Side-chain substitutions in an antibody Fv against a nuclear transport factor 2 domain protein

The site on this target, a nuclear transport factor 2 domain-containing protein from Helotiales, poses a mixed chemical problem. Its helices present aromatic and aliphatic side chains among charged and polar ones, and the site extends to the end of the chain shown. A binder has to cover the nonpolar surface while leaving the neighbouring polar groups access to water or to a bonding partner.

Target sequence: MGVPKDTTRNATEAFVLEFHATADSLTTDGLEKFYGKNAILRFGNEEEVKGVDGIRKFFEGVFPLLKSMKHELVDVDRIGNKIYQSVFITYVVKDDPEEREIKIPVLGKMFLIQDGEEEGKMSRFEVFANPSEVFARIEDVLNMA

Starting Fv: VH: QVQLVQSGGGLVKPGGSLRLSCAASGFTLSGYLASWIRQAPGKGLEWVSDISGGSKFIEYADFVKGRLTISRDNVKNSMYLHMNSLRVEDTAVYYCARRRGSLLVWGQGTLVTVSA VL: EIVMTQSPGTLSLSPGETATLSCRASQMFFYAKSAWYQQRRGQAPRLLIYGNSNLATDTPDRFRGSGSGTDFILTISRLEPEDFAVYYCQYSNFRLMTFGQGTKLEIK

Modelled complex:
């Protein structure tokens, strides 16, 4: 018999885990469940991507280059309309003969829409990560294979 | 010194075929993506095709529509463009290139003229 | 399909002036960067700028690349006679490669 869990933390964690599972499918189906129509994505040092359709095209450019992607949630905090998530993401590049696993620490910052029809979806998602090892392996595999 | 030397161009009638050749020296071609890029007279540069070092990844521009086929022979340190069902609009200088990301090393170009 | 649009199509200037050439991608692609090539009559293209703003080997420092996302600029200061040529932008990532239609820089 346990003490009731904090439903606010549980709901935040469930949302983040579902978002990760959607990303880990390496498809862009279901983006509208998490991103508002006019959401902004900032991935690492790349230029901002505007709108859910732009975000879909962004990921359609990278997901086919991966065999797998797996988020492991380390910690999550919600402060007002913001969710901070500390994760590790393990990548395997598609057609890598070594199937090398590349594990990257990542911080994600979600900005939640506070009212209206899109309440609870992201208006903005900032990803703080250094993906250079993954990109270098993608280039190596594409040149050698 | 790093060099790509091309051969195999010429004049051909519509519907005809040619094979363009590109030989690498001063480096091992199998470590790189290899590309064909073309330039019609008085026009701009147009990407045609890429092939990976082991030939596992091959991509073509939409206009190719199965008429042009890229290949490579790593033993001969060479790459090829097999051109079939040629059309007047295929008239161009064809460049081979060694590719690594956005960095290209270009061959000298080979003119293909398709004319009735 | 991504289209690269260069402007102007032709730019007429005198030696010593500054040229500004623009290039725009029709949409943003993951990890795509611009590059700039110079092509003199009868020659293969020569890489000048890669990764938006990095000078290629042997590119004079009067050449400068700038911009990001979908909008890119090549600036050529203190034009020399040998700079009057055609310039192409390229937008590429790991597999994508597309070129602009070119800008002819001609002597006034």
């Amino acid at each position: 018999m346990g003490v009731p869990k904090d439903t606010t933390r549980n709901a935040t964690e469930a949302f983040v885990l579902e978002f990760h599972a959607t990303a880990d499918s390496l498809t862009t189906d279901g983006l509208e469940k998490f991103y508002g129509k006019n959401a902004i994505l900032r991935f690492g040092n790349e230029e901002e991507v505007k709108g859910v359709d732009g975000i879909r095209k962004f990921f359609e450019g990278v997901f086919p280059l991966l065999k797998s992607m797996k988020h492991e949630l380390v910690d999550v905090d919600r402060i007002g309309n913001k969710i901070y998530q500390s994760v590790f993401i393990t990548y395997v590049v598609k057609d890598d003969p070594e199937e090398r696993e590349i594990k990257i620490p990542v911080l994600g910052k979600m900005f939640l829409i506070q009212d209206g029809e899109e309440e609870g979806k992201m208006s903005r998602f900032e990803v703080f990560a250094n993906p250079s090892e993954v990109f270098a392996r993608i280039e190596d595999v594409l040149n050698m294979a | 010194q790093v060099q790509l030397v091309q051969s195999g161009g010429g004049l051909v009638k519509p519907g005809g075929s040619l094979r363009l050749s590109c030989a690498a020296s001063g480096f091992t071609l199998s470590g790189y993506l290899a590309s064909w890029i073309r330039q019609a007279p008085g026009k701009g540069l147009e990407w045609v095709s890429d092939i990976s070092g082991g030939s596992k990844f091959i991509e073509y521009a939409d206009f190719v529509k199965g008429r042009l086929t890229i290949s490579r022979d790593n033993v001969k340190n060479s790459m090829y463009l097999h051109m079939n069902s040629l059309r007047v609009e295929d008239t161009a200088v064809y460049y081979c290139a060694r590719r690594r990301g956005s960095l290209l090393v270009w061959g000298q170009g080979t003119l293909v003229t398709v004319s009735a | 399909e991504i289209v690269m649009t260069q402007s102007p199509g032709t730019l007429s200037l005198s030696p010593g002036e500054t040229a500004t050439l623009s290039c725009r991608a029709s949409q943003m692609f993951f990890y795509a960067k611009s590059a700039w090539y110079q092509q003199r009559r009868g020659q293969a293209p020569r890489l000048l700028i890669y990764g938006n703003s990095n000078l290629a080997t042997d590119t004079p420092d009067r050449f400068r690349g700038s911009g990001s996302g979908t909008d890119f600029i090549l600036t050529i200061s203190r034009l020399e006679p040998e700079d009057f040529a055609v310039y192409y932008c390229q937008y590429s990532n790991f597999r994508l490669m597309t070129f602009g239609q070119g800008t002819k820089l001609e002597i006034k």

Binder residues carry the prefix H: for the heavy chain or L: for the light chain, and target residues have no prefix. Numbering is sequential along each chain and follows no antibody scheme. All structures and binding effects here are computed predictions, not measurements. Each mutant is made from and compared with the incumbent, the best design so far.

The first mutant is H:Ser55Leu, in CDR-H2, where the serine's backbone forms a hydrogen bond with the backbone of Ala145. Incorporating the substitution is predicted to leave affinity about the same, and the starting design remains the incumbent. Leucine makes the same bond, and H:Arg100 gains contact with Glu139. A bond between main chains presumably depends little on this side chain.

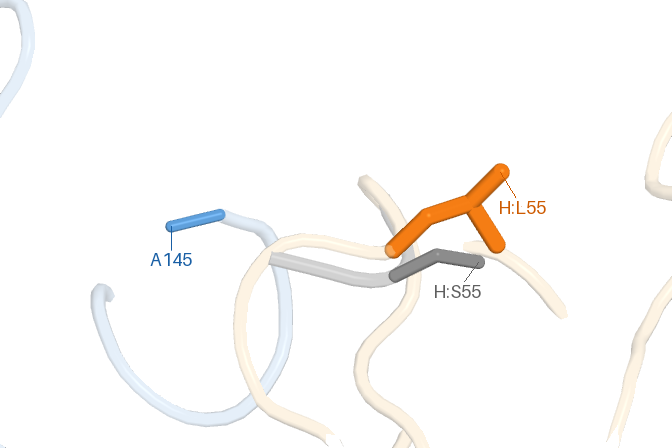
H:Ser55Leu beside Ala145, with the old side chain in gray, the new one in orange and the target in blue. Only one of the repeated predictions is pictured each time, with dashes for its possible hydrogen bonds; only those that persist from model to model count as bonds in the text.

L:Phe29Trp + L:Phe30Met alters CDR-L1. L:Phe29 has no stable contact with the target, whereas L:Phe30 lies against Phe58, Val62 and Phe135. The pair reads as a predicted gain for binding and is carried forward. L:Met30 keeps those partners and also reaches Phe43 and Phe59, while L:Trp29 only grazes Lys57 and Phe58. Glu46 exchanges its salt bridge with L:Lys33 for contacts with L:Met28 and the L:Tyr31 backbone, and some packing on Leu142 and Asn143 is lost. Flexible methionine may fit among the aromatic rings better than a rigid phenyl group, although neither substitution is tested alone.

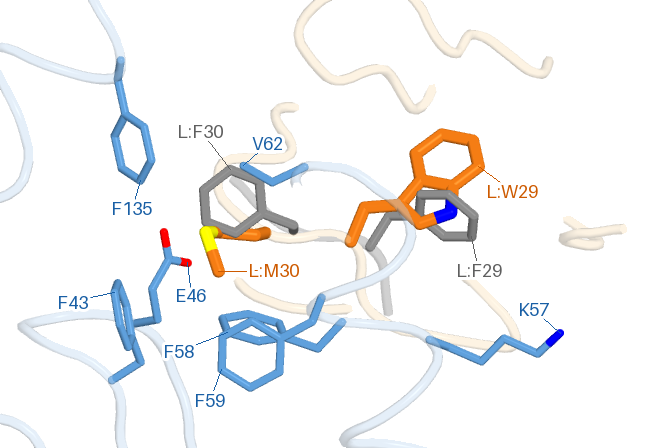
L:Phe29Trp + L:Phe30Met with Phe43, Lys57, Phe58, Phe59, Val62 and Phe135.

L:Tyr31Asn replaces a residue that touches Phe135 and hydrogen bonds to Glu46 through its backbone. In this mutant, interaction with the target is predicted to be favoured, and it becomes the incumbent. Asparagine makes the same contacts as tyrosine, so they do not explain the improvement, but the aromatic ring appears dispensable.

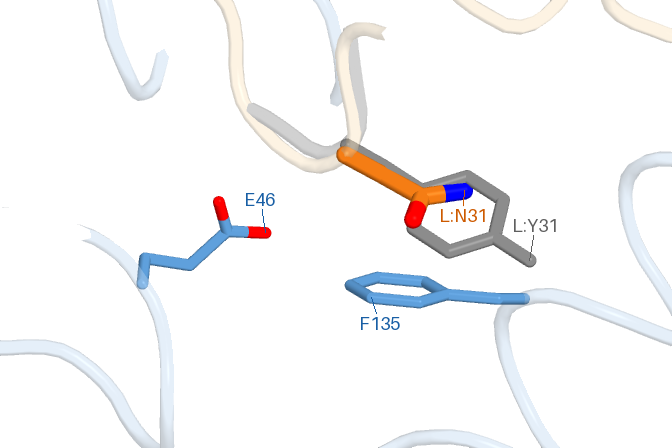
L:Tyr31Asn with Glu46 and Phe135.

H:Phe57Leu removes a CDR-H2 ring that rests against Lys94, Asp95, Leu142 and Ala145. The mutant roughly keeps its predicted affinity, and the incumbent stands. Leucine retains only the Ala145 contact, while L:Met30 gains a main-chain hydrogen bond with Phe58. The ring's wider contacts, partly with charged residues, may be worth little.

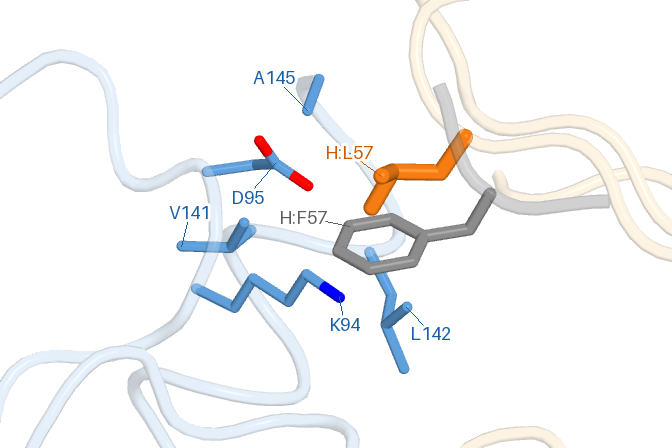
H:Phe57Leu with Lys94, Asp95, Val141, Leu142 and Ala145.

L:Phe94Pro changes a CDR-L3 residue seated among Val62, Leu65, Phe135 and Ile138. In modelled binding, the substitution makes the Fv inferior to the incumbent, and it is dropped. Proline reaches only Ile138, and the adjacent L:Arg95 loses contact with Leu142. This hydrophobic patch probably needs a large nonpolar side chain to span it, and proline may also constrain the loop.

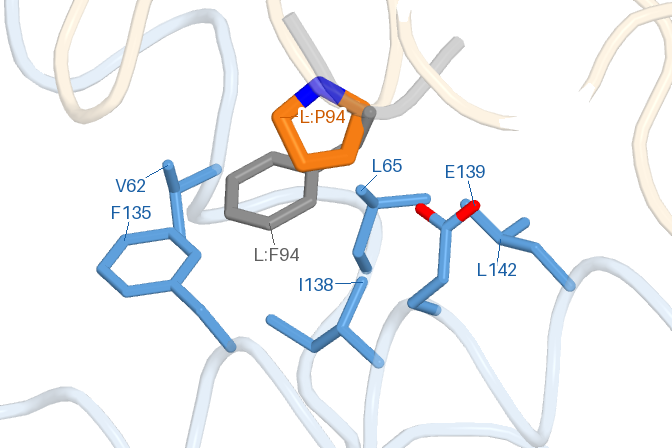
L:Phe94Pro with Val62, Leu65, Phe135, Ile138 and Leu142.

H:Gly31Asn + H:Gly53Ala + H:Phe57Asn + L:Leu96Trp involves both chains. H:Gly31 lies at the edge of Asn143, H:Gly53 makes main-chain hydrogen bonds with Leu142 and Asn143, H:Phe57 has the contacts described above, and L:Leu96 just reaches Gly61. In the presence of these substitutions, computed binding appears enhanced, and all four enter the incumbent.

L:Trp96 now lies across Lys57, Glu60 and Gly61, and its neighbour L:Arg95 bonds to the Glu60 backbone. H:Ala53 keeps the Leu142 bond and adds packing against Asn143 and Met144. H:Asn57 touches Leu142 alone, and H:Asn31 stays peripheral. The broad indole plausibly suits the helix surface left open by Gly61, and the alanine methyl may fill a small gap, but the gain cannot be assigned to any one substitution.

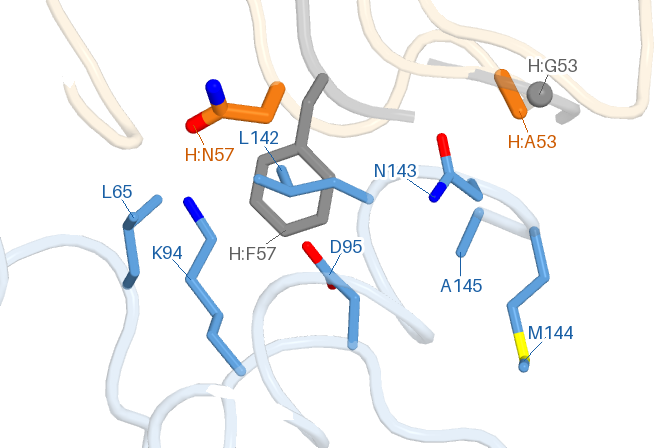
H:Gly53Ala and H:Phe57Asn with Lys94, Asp95, Leu142, Asn143, Met144 and Ala145.

The next mutant is H:Tyr32Gln + H:Gly54Val + H:Lys56Leu + H:Arg100His. H:Gly54 and H:Lys56 both bond to Ala145, backbone to backbone, and the lysine also lies against Asp95 and Ala145. H:Tyr32 skims Asn143, and H:Arg100 skims Glu139 and Asn143. Incorporating the set is expected to reduce affinity, so it is not kept. These Ala145 bonds disappear, H:Val54 only brushes Met144, and H:Leu56 retains just Asp95. H:Leu33 and H:Ser52 also lose their packing, while H:Gln32 and H:His100 remain marginal. One possible cause is that branched valine disfavours a loop conformation open to glycine.

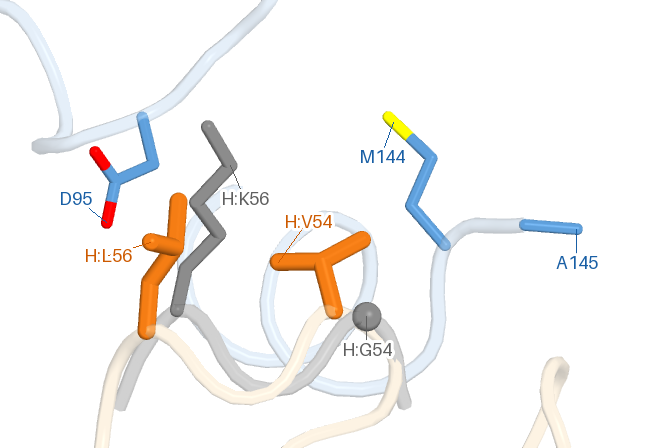
H:Gly54Val and H:Lys56Leu with Asp95, Met144 and Ala145.

H:Ser55Phe replaces a serine that by now has only slight contact with Ala145. The substitution amounts to a non-event for predicted binding, and serine stays. The phenyl ring finds no stable partner. Together with the earlier leucine, this suggests that hydrophobic bulk has little to engage here.

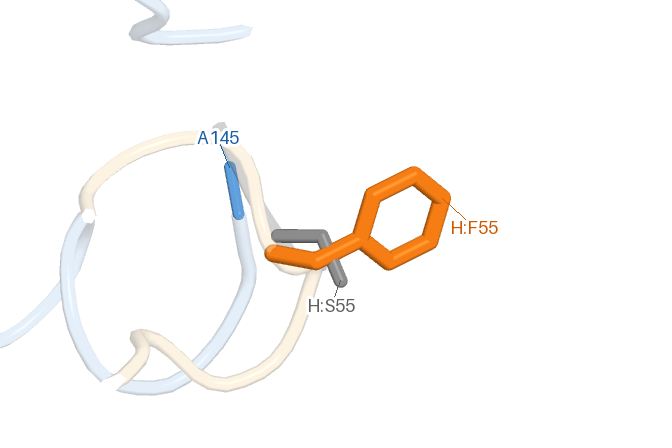
H:Ser55Phe with Ala145.

H:Arg100Thr shortens the CDR-H3 residue at the margin of Glu139 and Asn143. In this mutant, interaction with the target is predicted to be essentially unaffected, and the incumbent is retained. Threonine makes no lasting contact, which implies that the arginine contributes little despite the nearby carboxylate.

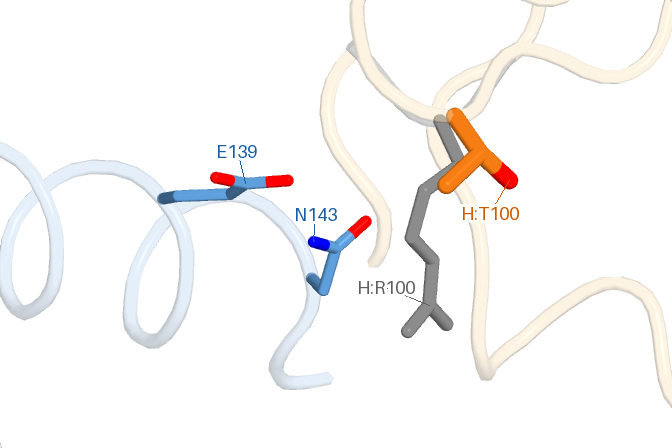
H:Arg100Thr with Glu139 and Asn143.

In H:Ser52Arg + H:Ser55Asn + H:Arg100Ser + L:Asn93Glu, the most engaged of the original residues is H:Ser52, which touches Leu142 and hydrogen bonds to the Ala145 backbone. H:Ser55 and H:Arg100 are marginal as before, and L:Asn93 grazes Gly61. The mutant loses a great deal of predicted affinity and is discarded. H:Arg52 still touches Leu142 but lacks the Ala145 bond, H:Ala53 loses its bond to Leu142, and H:Leu33 no longer rests on Leu142 or Asn143. The other new residues make little or no contact. Because H:Ser55 and H:Arg100 tolerate other replacements, crowding by H:Arg52 is a reasonable suspect, though an effect of the new charge at L:Glu93 is not excluded.

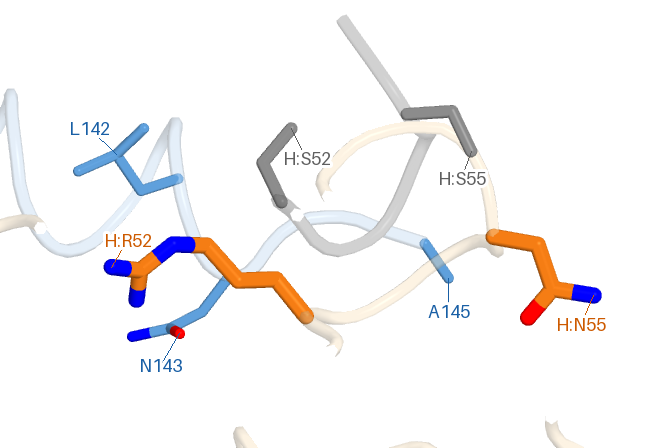
H:Ser52Arg and H:Ser55Asn with Leu142, Asn143 and Ala145.

H:Gly101Ser adds a side chain to a CDR-H3 residue whose backbone hydrogen bonds to Glu139. In terms of predicted binding, this puts the Fv on par with the incumbent, which keeps its glycine. The bond persists, so there seems to be room for a small side chain but no benefit from it.

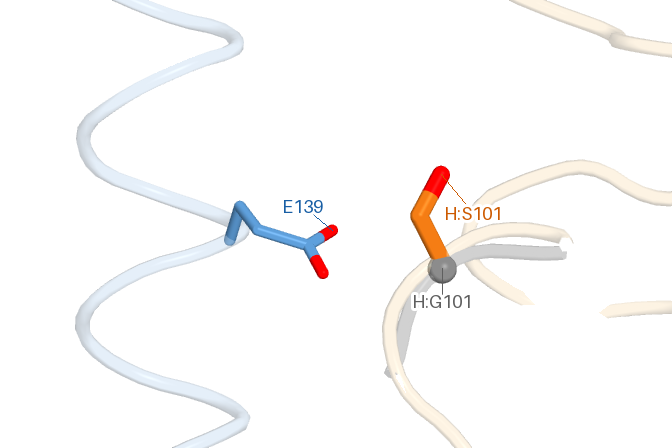
H:Gly101Ser with Glu139.

H:Asn57Gln + L:Met28Arg lengthens the amide next to Leu142 and replaces a methionine lying on Glu46, Val49 and Phe58. With both present, modelled binding appears unaffected, and neither is adopted. H:Gln57 additionally reaches Leu65, while L:Arg28 keeps Val49 and Phe58 but gives up Glu46. The aliphatic part of arginine may stand in for methionine, and its charge finds no salt bridge.

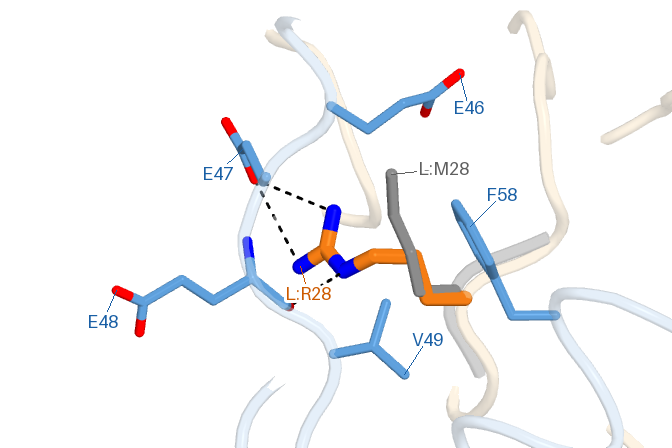
L:Met28Arg with Glu46, Glu47, Glu48, Val49 and Phe58.

H:Gly101Arg + L:Arg95Gly changes both CDR3 loops. H:Gly101 has its backbone bond to Glu139, while L:Arg95 bonds to the Glu60 backbone and runs along Gly61, Pro64 and Leu65. Incorporating the pair is predicted to reduce affinity, and the incumbent stands. H:Arg101 forms a salt bridge with Glu139, but L:Gly95 has no stable contact. H:Ser52 and H:Gly54 also lose their bonds to Ala145, the latter switching to Met144. The salt bridge probably fails to repay these losses, although the separate effects of the substitutions are unknown.

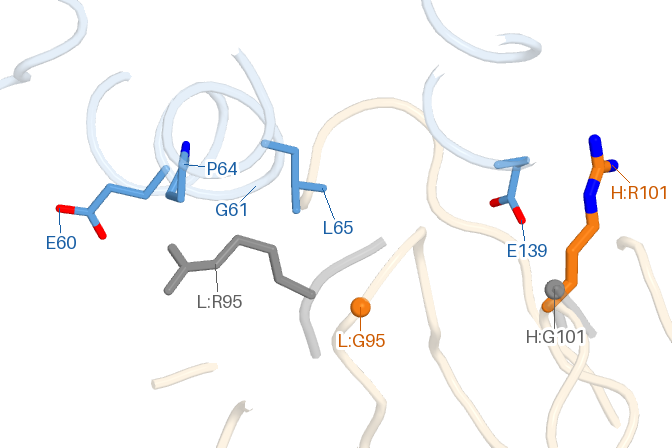
H:Gly101Arg + L:Arg95Gly with Glu60, Gly61, Pro64, Leu65 and Glu139.

H:Leu33Ile + H:Ser52Ile + H:Gly54Ser + L:Asn31Phe follows. H:Leu33 sits on Leu142 and Asn143, H:Ser52 touches Leu142 and, like H:Gly54, bonds to Ala145, and L:Asn31 contacts Glu46 and Phe135. The combination reads as a large predicted loss for binding and is rejected. H:Ile33 makes only glancing contact, H:Ile52 keeps Leu142 without the hydrogen bond, and H:Ser54 bonds to Met144 while merely resting on Ala145. H:Lys56 releases Ala145, and H:Asn57 releases Leu142. L:Phe31 reproduces the asparagine's contacts. Disturbance of CDR-H2 is a likely cause, and the ring at L:Phe31 may add to it, since tyrosine there also fares worse than asparagine.

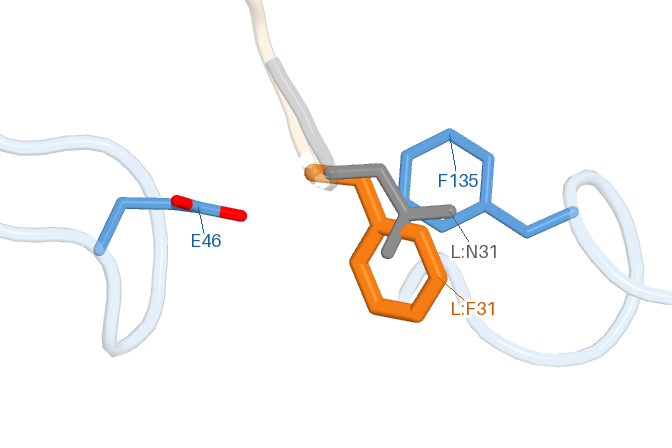
L:Asn31Phe with Glu46 and Phe135.

H:Ser30Glu places a negative charge in CDR-H1, where serine only brushes Asn143. In this mutant, interaction with the target is expected to be about unchanged, and serine is retained. Glutamate is equally peripheral and presumably remains in water.

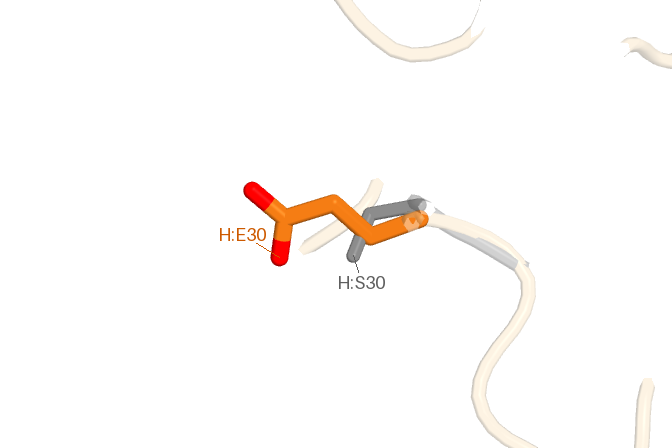
H:Ser30Glu, with no target residue near enough to be drawn.

H:Tyr32Arg + H:Leu33Ile replaces the tyrosine that skims Asn143 and the leucine that sits on Leu142 and Asn143. The mutant approximately keeps its predicted affinity and does not displace the incumbent. H:Arg32 stays marginal, while H:Ile33 lies against Leu142 and bonds to Asn143 through its backbone. Isoleucine thus seems acceptable here, and is unlikely by itself to explain the large loss in the earlier combination.

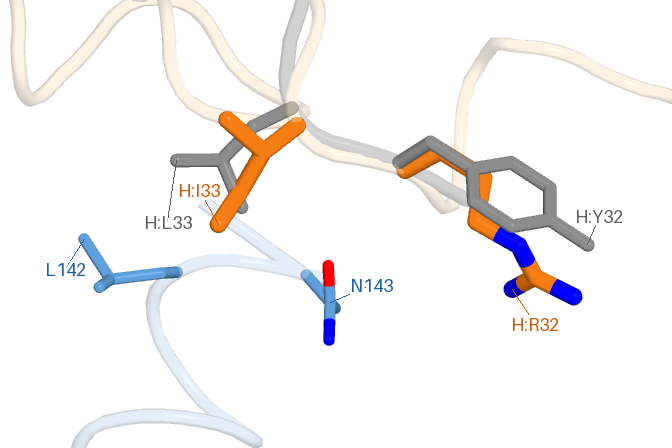
H:Tyr32Arg + H:Leu33Ile with Leu142 and Asn143.

H:Leu33Arg + H:Gly54Ser + L:Met30Pro + L:Asn52Ala again alters the leucine on Leu142 and Asn143 and the glycine bonded to Ala145. L:Met30 lies among Phe43, Phe58, Phe59, Val62 and Phe135, and L:Asn52 has no stable contact. In computed binding, the set makes the Fv inferior to the incumbent, and it is dropped. L:Pro30 touches Phe58, Gly61 and Val62 but falls short of the other phenylalanines. H:Ser54 again bonds to Met144, and H:Ser52 and H:Lys56 lose their bonds to Ala145. H:Arg33 still engages Leu142 and Asn143, L:Ala52 stays clear of the target, and L:Gln27 gains contact with the target's Gly54. Poorer filling of the aromatic cluster and the altered CDR-H2 bonding could both contribute.

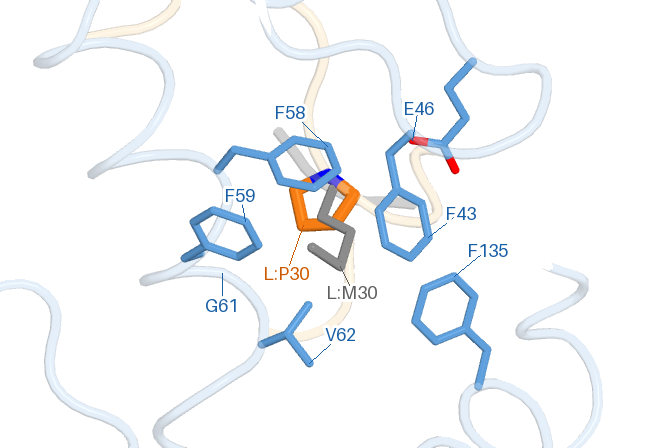
L:Met30Pro with Phe43, Phe58, Phe59, Gly61, Val62 and Phe135.

The best design overall carries H:Gly31Asn + H:Gly53Ala + H:Phe57Asn + L:Phe29Trp + L:Phe30Met + L:Tyr31Asn + L:Leu96Trp. It is predicted to bind far better than the starting Fv, and its interface is modelled with confidence.

Final Fv: VH: QVQLVQSGGGLVKPGGSLRLSCAASGFTLSNYLASWIRQAPGKGLEWVSDISAGSKNIEYADFVKGRLTISRDNVKNSMYLHMNSLRVEDTAVYYCARRRGSLLVWGQGTLVTVSA VL: EIVMTQSPGTLSLSPGETATLSCRASQMWMNAKSAWYQQRRGQAPRLLIYGNSNLATDTPDRFRGSGSGTDFILTISRLEPEDFAVYYCQYSNFRWMTFGQGTKLEIK

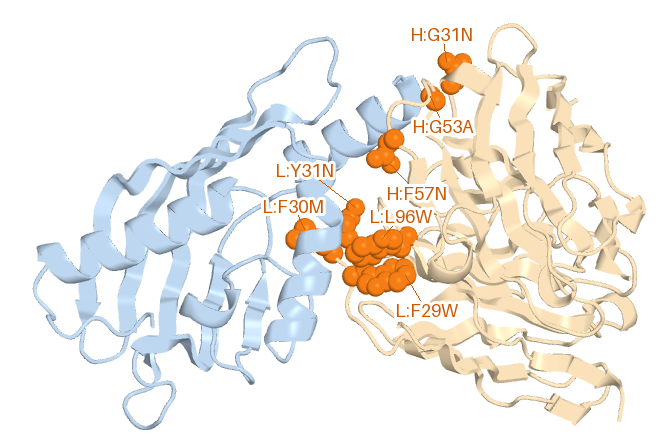
The whole final complex, with the target in pale blue, the binder in pale orange and the side chains that differ from the start as orange spheres.

Against this target, the predictions favour a light chain that covers the nonpolar surface. They prefer a long, flexible side chain, L:Met30, in the cluster of Phe43, Phe58, Phe59, Val62 and Phe135, and a large hydrophobic one, L:Phe94, spanning Leu65, Phe135 and Ile138. L:Arg95 and L:Trp96 supply long or broad side chains along the helix from Lys57 to Leu65. The small polar L:Asn31 is preferred to tyrosine and is the only gain isolated by a single substitution.

In the heavy chain, the predictions favour a CDR-H2 that hydrogen bonds to the target backbone at Leu142 and Ala145. Small residues at H:Ser52, H:Ala53 and H:Gly54 do this together with the H:Lys56 backbone, supported by an aliphatic side chain at H:Leu33. Heavy-chain positions 30, 32, 55, 57 and 100 are comparatively permissive. The predictions argue against proline in place of L:Phe94 and, on evidence from combined substitutions only, against shortening L:Met30 or L:Arg95 and against enlarging H:Ser52 or H:Gly54.